# Designing a minibinder against a plasmid pRiA4b ORF-3-like protein

The target is a plasmid pRiA4b ORF-3-like protein, or possibly one domain of it.

Target sequence: MGRVFKFRIELEGSNPKIWREFLVPSDITFYRLHHIVQIVMGWENYHLYEFTIDSYRIGQQFEDDGFNGPHEVIDSQRIKIGDVLKTKGQKLHYLYDFGDYWEHSLSLEMIIEDLAIPFPVCCAGELSCPPEDVGGLPGFYDFLRIMGKPKHSEYKEFKEWVKSKLVAIEGKYDPKKFHMEKVNWVLF

The site has two adjoining parts. One is a helix near the target's C-terminus, carrying Glu181, Asn184 and Trp185, with Phe188 just beyond it. The other is a surface of strands and loops, including Leu23, Met110, Ile112, Phe119 and Val121, with the charged Lys6 and Glu21 at one edge.

The binder is a 64-residue miniprotein whose third helix runs across both parts, while its first two helices mainly meet the target's helix.

Starting binder sequence: MTMREAMLKIFDELEGVPQEEYYDLMFELFDKYLTEDEIAELKPKFAIVRDPIRVVRRLEKGEQ

In silico complex, binder last:
């Protein structure tokens, strides 16, 4: 029987808070966790990412990166989350898109012994993820303000632009809806 | 109606449904909108989603 981690993830700086809770097997890599987070949040995985816990940085290694800072990046494909996370309440930071700078906090909310899941399970969440490439939190809240004003000069451009985004269901973005069942459908 | 269209309609009808009733209603809506082959593919997977969620909720309540 396996061990399952329950995480809570929050998009930092969002108000009202955009968040999810989800279950993963404890023996997955951080690389796998990254992909699960992308699906659970609603991101499109077009950008770089990095996990930080304590002083450790975990993400993608670049062979010709001449940067040798004091905290080398650990290859996310080579390190399992269960080797790092041992205790309920441990937190880690997840940065997605170094340009838009989407910061998330992940909290290990529960460790469940003697449970096996064949795929990750999303079990709660609120609100839609911001559209990919909208320009970070400032761009997101400008986007929301403009989308609430159909006569605004940029309204038609944003309405057309958002249609191609993963978070737009049938070409419409609803910031208040989280489609948990759609997430779980993708996780299969 | 395509399977995607049917699932989106099902998800809309599930909006606001209490968690305790959620999957029972989902499976009733599967019978209404999906083909037998689509149900055979999807229903077991959503049961697998439901079961761990029940475990989590029990543990959160401090149930034995």
């Amino acid at each position: 029987m396996g061990r399952v981690f329950k995480f809570r993830i929050e998009l930092e700086g969002s108000n009202p808070k955009i968040w999810r809770e989800f279950l993963v097997p404890s023996d997955i890599t951080f690389y796998r966790l990254h992909h699960i987070v992308q699906i659970v949040m609603g991101w499109e995985n077009y950008h770089l990412y990095e996990f930080t816990i304590d002083s450790y940085r975990i993400g993608q290694q670049f062979e010709d990166d001449g940067f040798n800072g004091p905290h080398e990046v650990i290859d996310s494909q080579r390190i399992k989350i269960g080797d790092v996370l041992k205790t309920k309440g441990q937190k880690l930071h997840y940065l997605y898109d170094f340009g838009d700078y989407w910061e998330h906090s992940l909290s290990l909310e529960m460790i469940i012994e003697d449970l096996a899941i064949p795929f990750p399970v999303c079990c709660a969440g609120e609100l839609s993820c911001p559209p990919e490439d909208v320009g970070g939190l400032p761009g997101f809240y400008d986007f929301l303000r403009i989308m609430g004003k159909p006569k605004h000069s940029e309204y038609k451009e944003f309405k057309e632009w958002v249609k191609s985004k993963l978070v737009a269901i049938e070409g419409k973005y609803d910031p208040k809806k989280f489609h948990m069942e759609k997430v779980n459908w993708v996780l299969f | 109606m395509t399977m995607r269209e049917a699932m989106l309609k099902i998800f809309d009808e599930l909006e606001g449904v209490p968690q305790e009733e959620y999957y029972d209603l989902m499976f009733e809506l599967f019978d209404k909108y999906l083909t037998e082959d689509e149900i055979a593919e999807l229903k077991p997977k959503f049961a697998i989603v439901r079961d761990p969620i029940r475990v989590v909720r029990r543990l959160e309540k401090g149930e034995q």

All structures and binding outcomes here are computed predictions, and none comes from an experiment. Each variant is built on the best design so far and compared with it.

## Around the target's C-terminal helix

The model's output for lysine in place of the binder's Phe46 is greatly impaired binding. In the starting design, this third-helix ring rests against the target's Glu181, Trp185 and Phe188; with lysine, no reliable complex emerges. A flexible, charged chain is probably a poor replacement for a broad ring among aromatic neighbours, even with a glutamate nearby. Phe46 stays.

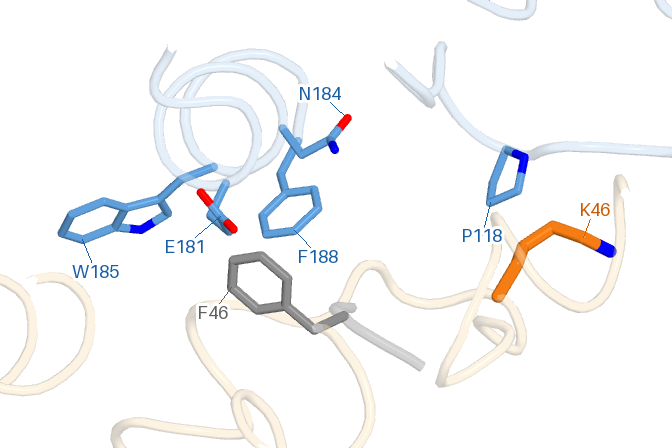
Lysine in place of Phe46, overlaid on the earlier pose near Glu181, Trp185 and Phe188, with the old side chain gray, the new one orange and target residues blue. Only one of the repeated predictions is pictured each time, with dashes for its possible hydrogen bonds; the description keeps to bonds found in a majority of the models.

If lysine is introduced in place of Met26, in the binder's second helix, the predicted verdict is a large impairment. Methionine lies against the target's Glu181, but the lysine variant has no dependable placement. A nearby opposite charge is evidently not enough, perhaps because methionine also supports the binder's own hydrophobic packing. Met26 is retained.

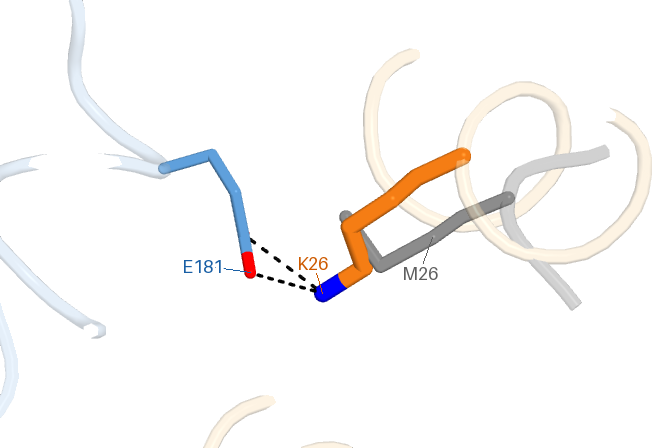
Lysine in place of Met26, with the target's Glu181.

The variant with serine in place of Met7 and arginine in place of Lys45 shows better predicted binding. In the first helix, serine gives up methionine's contact with the target's Trp185. In the third, arginine lies against Phe188, as lysine does. Elsewhere, the binder's Gln19 reaches the target's Ala124, Gly125 and Met180, while its Glu15 loses a salt bridge to Lys177. Arginine's flat guanidinium group may suit an aromatic neighbour, but this variant cannot separate the two substitutions. Both are carried forward.

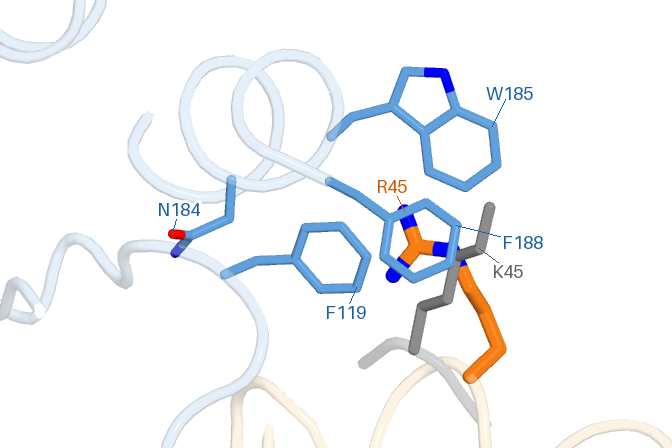
Arginine in place of Lys45, with the target's Phe119, Asn184, Trp185 and Phe188.

As for serine in place of the binder's Arg45, the variant is predicted to bind far more loosely. Arginine covers the target's Phe188, whereas serine leaves the binding geometry uncertain. The position seems to need a long side chain, so Arg45 stays.

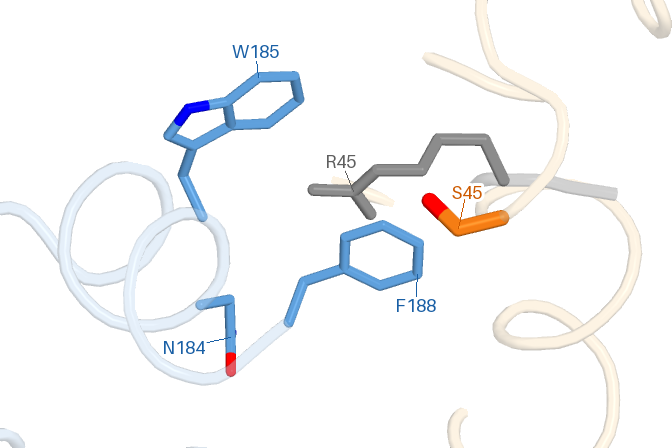
Serine in place of Arg45, overlaid on the earlier pose near Asn184, Trp185 and Phe188.

## The edges of the interface

Modelling tyrosine in place of Glu60, late in the binder's third helix, gives greatly impaired binding. Glutamate forms a salt bridge with the target's Lys6 and touches Met110, although it also sits near the like-charged Glu21. Tyrosine yields no trustworthy complex. Losing the salt bridge, or adding a bulky ring, probably outweighs any relief of repulsion. Glu60 is kept.

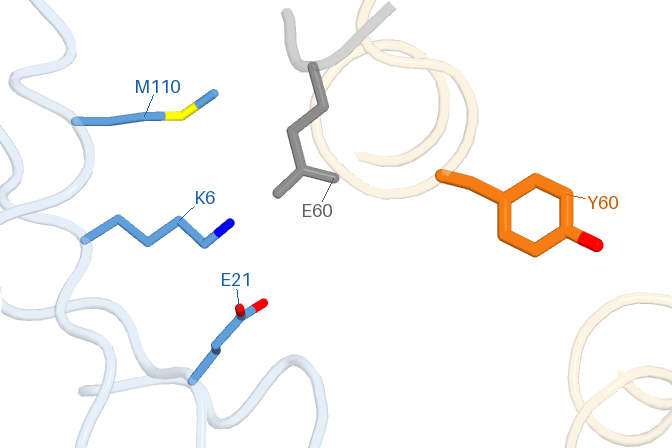
Tyrosine in place of Glu60, overlaid on the earlier pose near Lys6, Glu21 and Met110.

If the binder takes leucine in place of Gln19 and phenylalanine in place of Val56, the expected result is a large impairment. Gln19, in the second helix, touches the target's Ala124 and Met180 and hydrogen bonds to the Gly125 backbone. Val56, in the third, sits against Lys6 and Leu23. The variant has no reliable placement. Leucine cannot make that hydrogen bond and phenylalanine may crowd the strands, so either could be responsible. Neither is adopted.

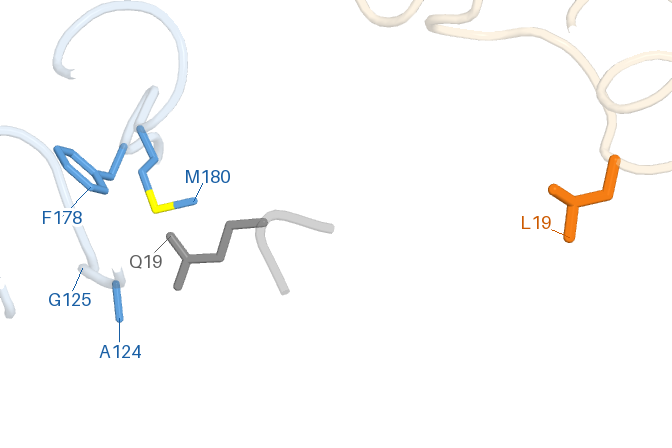
Leucine in place of Gln19, overlaid on the earlier pose near Ala124, Gly125 and Met180.

The variant with methionine back in place of Ser7 shows essentially unchanged predicted binding. Neither residue holds a steady contact with the target here. The binder's Glu15 regains its salt bridge to Lys177, and its Gln19 shifts to the backbone of Cys123. Since reversing this substitution costs little, Arg45 is the likely source of the earlier gain. Ser7 remains.

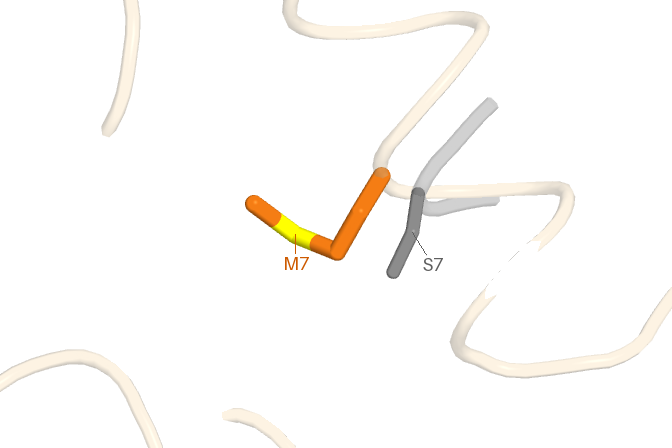
Methionine in place of Ser7, with the old binder overlaid on the new pose and no target residue near enough to draw.

With arginine in place of Gln19 and aspartate in place of Glu60, the binder is predicted to hold the target far more loosely. No dependable complex forms, so neither glutamine's backbone hydrogen bond nor glutamate's salt bridge has a clear successor. Aspartate keeps the charge but may be too short for the target's Lys6, while arginine may be too large near Ala124. The effects cannot be separated, and both substitutions are dropped.

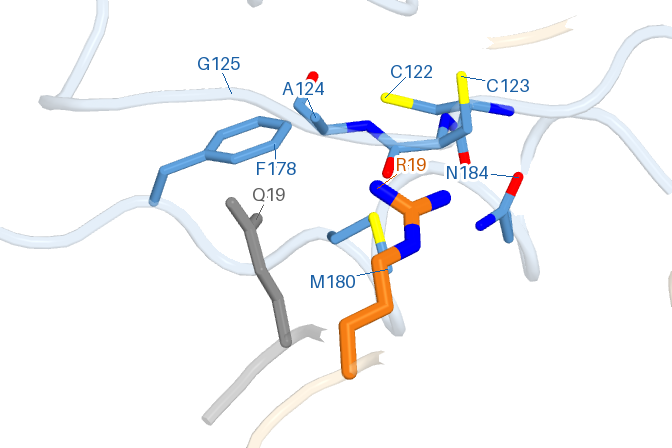
Arginine in place of Gln19, overlaid on the earlier pose near Cys123, Ala124, Gly125 and Met180.

## Along the binder's third helix

The model's output for alanine in place of the binder's Pro52 is improved binding. Proline touches the target's Ile117 and Val121, and alanine only Val121. Meanwhile the binder's Met3 and Ser7 settle against Trp185, and its Gln19 loses its contacts around Ala124. Proline lacks the backbone NH that a helix uses for hydrogen bonding, so alanine may allow a more regular helix that seats better overall. Ala52 joins the best design so far.

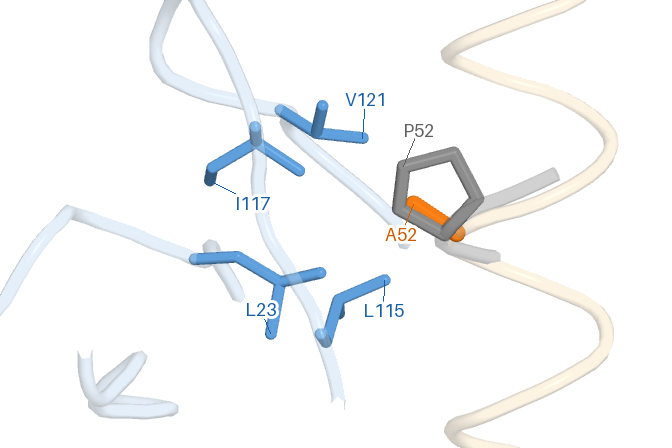
Alanine in place of Pro52, with the target's Leu23, Leu115, Ile117 and Val121.

If asparagine in place of Arg45 is combined with tryptophan in place of Phe46, the computed verdict is a large impairment. Asparagine keeps arginine's contacts with the target's Phe119 and Phe188, adding Trp185 and a hydrogen bond to the Asn184 backbone. Tryptophan, however, has no stable contact, where phenylalanine meets Glu181 and Phe188. The binder's Met3 and Ser7 also leave Trp185. The binder appears to shift, and this variant alone cannot show which substitution causes it. Neither is carried forward.

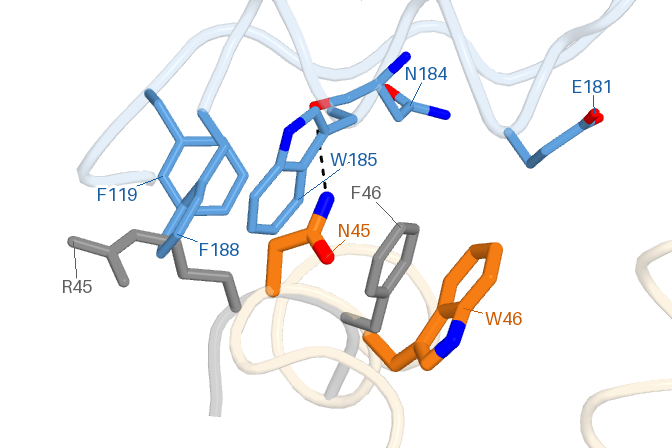
Asparagine in place of Arg45 and tryptophan in place of Phe46, with the target's Phe119, Glu181, Asn184, Trp185 and Phe188.

The variant with phenylalanine in place of the binder's Val55 shows about the same predicted binding. Valine touches the target's Leu115, and the larger ring also reaches Ile112 and Asp114. There seems to be room at this rim, but little reward for filling it. Val55 stays.

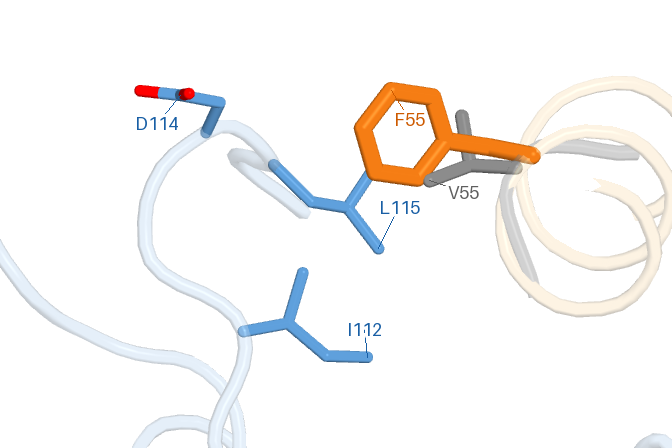
Phenylalanine in place of Val55, with the target's Ile112, Asp114 and Leu115.

Given aspartate in place of Glu15 and leucine in place of Val55, the binder is expected to bind much like the best design so far. Aspartate, in the loop after the first helix, preserves the salt bridge to the target's Lys177, and leucine preserves the contact with Leu115. Each keeps the chemistry of the residue it replaces, which fits the neutral result. Neither is adopted.

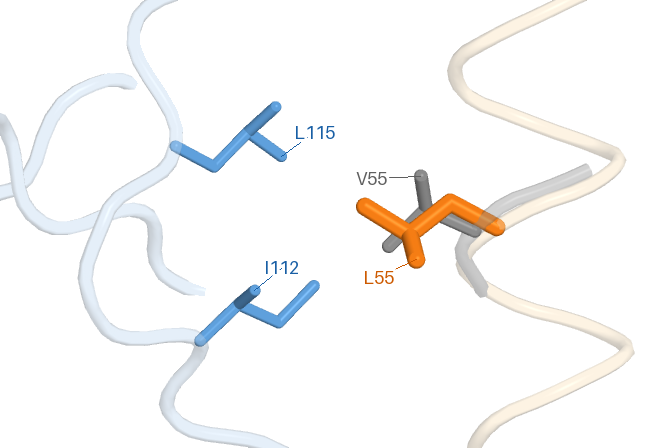
Leucine in place of Val55, with the target's Ile112 and Leu115.

## Facing the target's helix and its neighbours

Modelling alanine in place of Leu8, in the binder's first helix, leaves binding essentially unaltered. Both side chains only graze the target's Glu170, so there is probably little to lose by trimming. Leu8 is retained.

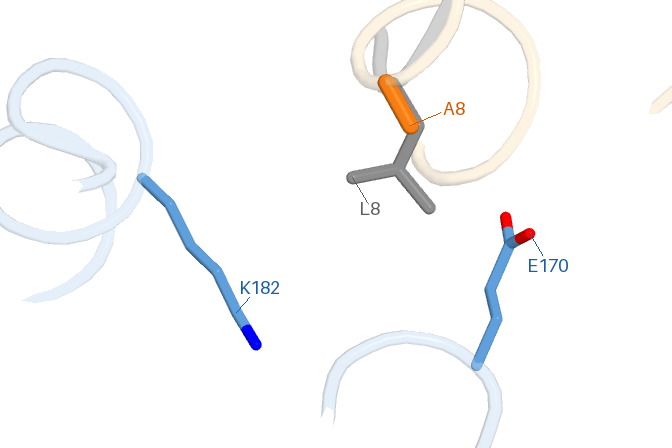
Alanine in place of Leu8, with the target's Glu170 and Lys182.

If lysine is introduced in place of Phe46, now alongside Arg45 and Ala52, the prediction is again a large impairment. Phenylalanine rests on the target's Glu181 and Phe188, while lysine gives no credible complex. The same result in two backgrounds strengthens the inference that this position needs a ring. The substitution is discarded.

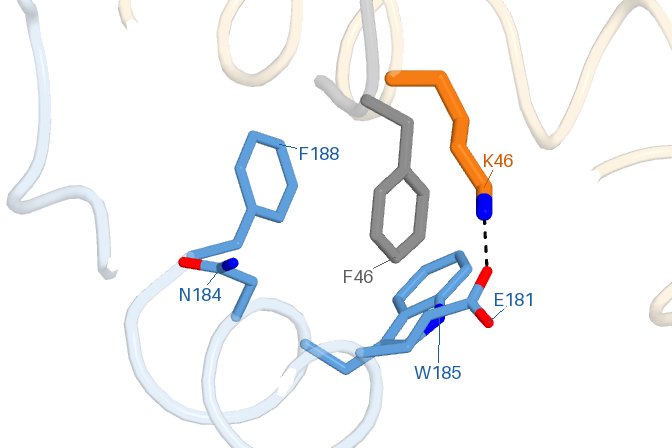
Lysine in place of Phe46, with the target's Glu181, Asn184, Trp185 and Phe188.

The variant with tryptophan alone in place of Phe46 shows better predicted binding. The indole keeps the contacts with the target's Glu181 and Phe188 and extends to Asn184, which the binder's Val49 no longer touches. The binder's Gln19 also gains a hydrogen bond to the Cys123 backbone. A broader ring plausibly covers this patch more fully. The earlier loss with tryptophan therefore points to Asn45, or to that particular pairing. Trp46 is carried forward.

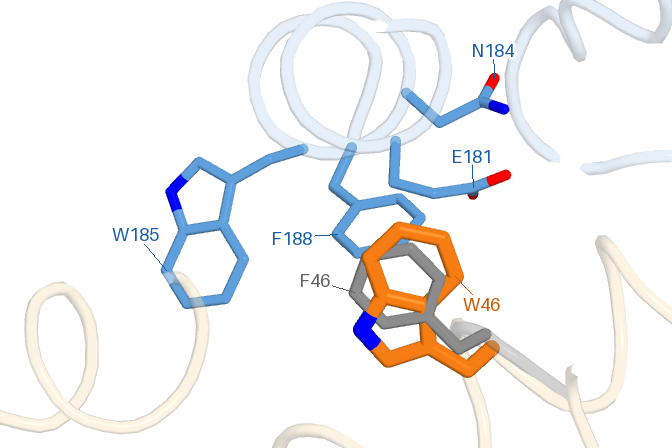
Tryptophan in place of Phe46, with the target's Glu181, Asn184, Trp185 and Phe188.

## Packing across both parts of the site

As for isoleucine in place of Leu59, in the binder's third helix, the variant is predicted to bind about as well as the best design so far. Both isomers lie against the target's Met110 and Ile112, suggesting that this hydrophobic patch accepts either branching pattern. Leu59 stays.

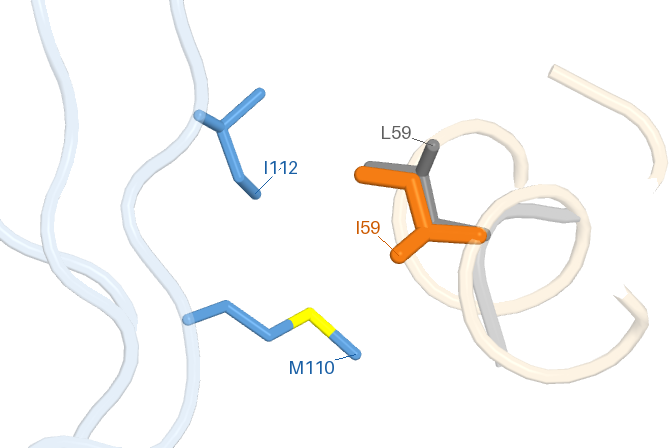
Isoleucine in place of Leu59, with the target's Met110 and Ile112.

The model's output for alanine in place of the binder's Val49 is greatly impaired binding. Alanine still touches the target's Val121 and Phe188, so its partners alone do not explain the loss. Elsewhere, the binder's Phe11 and Trp46 gain contact with Trp185, while its Gln19 loses the Cys123 hydrogen bond and its Tyr22 leaves Glu181. Removing two methyl groups may leave this central spot underfilled and let the binder shift. Val49 is kept.

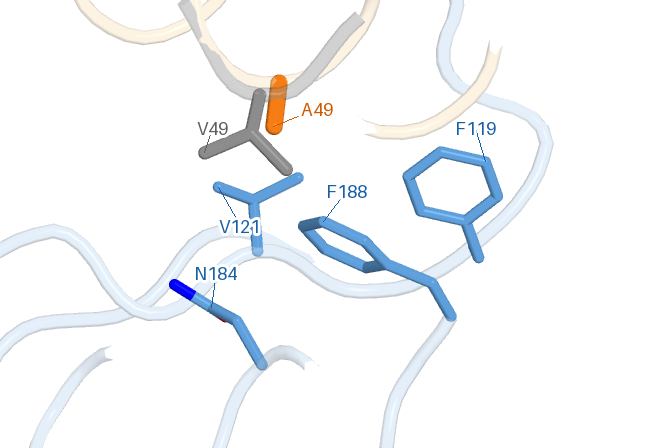
Alanine in place of Val49, with the target's Phe119, Val121, Asn184 and Phe188.

If phenylalanine is introduced in place of Tyr22, in the binder's second helix, the computed verdict is little or no change. Either ring leans on the target's Glu181, although the binder's neighbouring Tyr23 loses its packing there. The hydroxyl of Tyr22 appears dispensable in this background. Tyr22 remains.

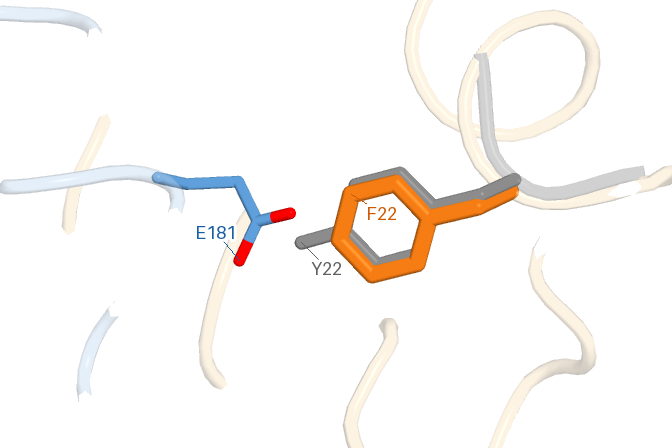
Phenylalanine in place of Tyr22, with the target's Glu181.

## What the target wants from a binder

The best design overall has serine in place of Met7, arginine in place of Lys45, tryptophan in place of Phe46 and alanine in place of Pro52. It is predicted to bind far better than the starting design, and its interface is modelled with confidence.

Final binder sequence: MTMREASLKIFDELEGVPQEEYYDLMFELFDKYLTEDEIAELKPRWAIVRDAIRVVRRLEKGEQ

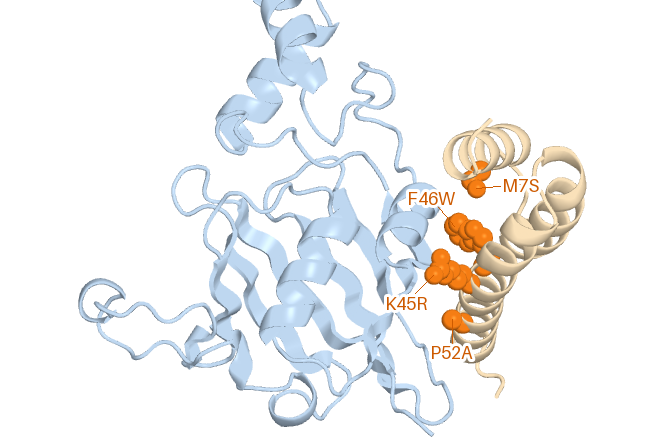
The whole final complex, with the target pale blue, the binder pale orange and the side chains that differ from the start as orange spheres.

The predictions favor a binder whose third helix carries the interface, especially around the target's Phe188. Binder position 45 does best with a long arginine against Phe119 and Phe188. Position 46 needs an aromatic ring, preferably tryptophan when Arg45 is present. Position 49 wants valine's hydrophobic bulk against Val121 and Phe188, and position 52 prefers helix-friendly alanine to proline. At position 60, the predictions favor keeping glutamate paired with the target's Lys6.

Binder positions 7, 8, 15, 22, 55 and 59 tolerate the substitutions tried, without a predicted gain. Gln19 and Val56 are reasonable to keep, although the evidence comes only from paired substitutions. The predictions argue for avoiding lysine at 26 or 46, short polar side chains at 45, alanine at 49 and tyrosine at 60.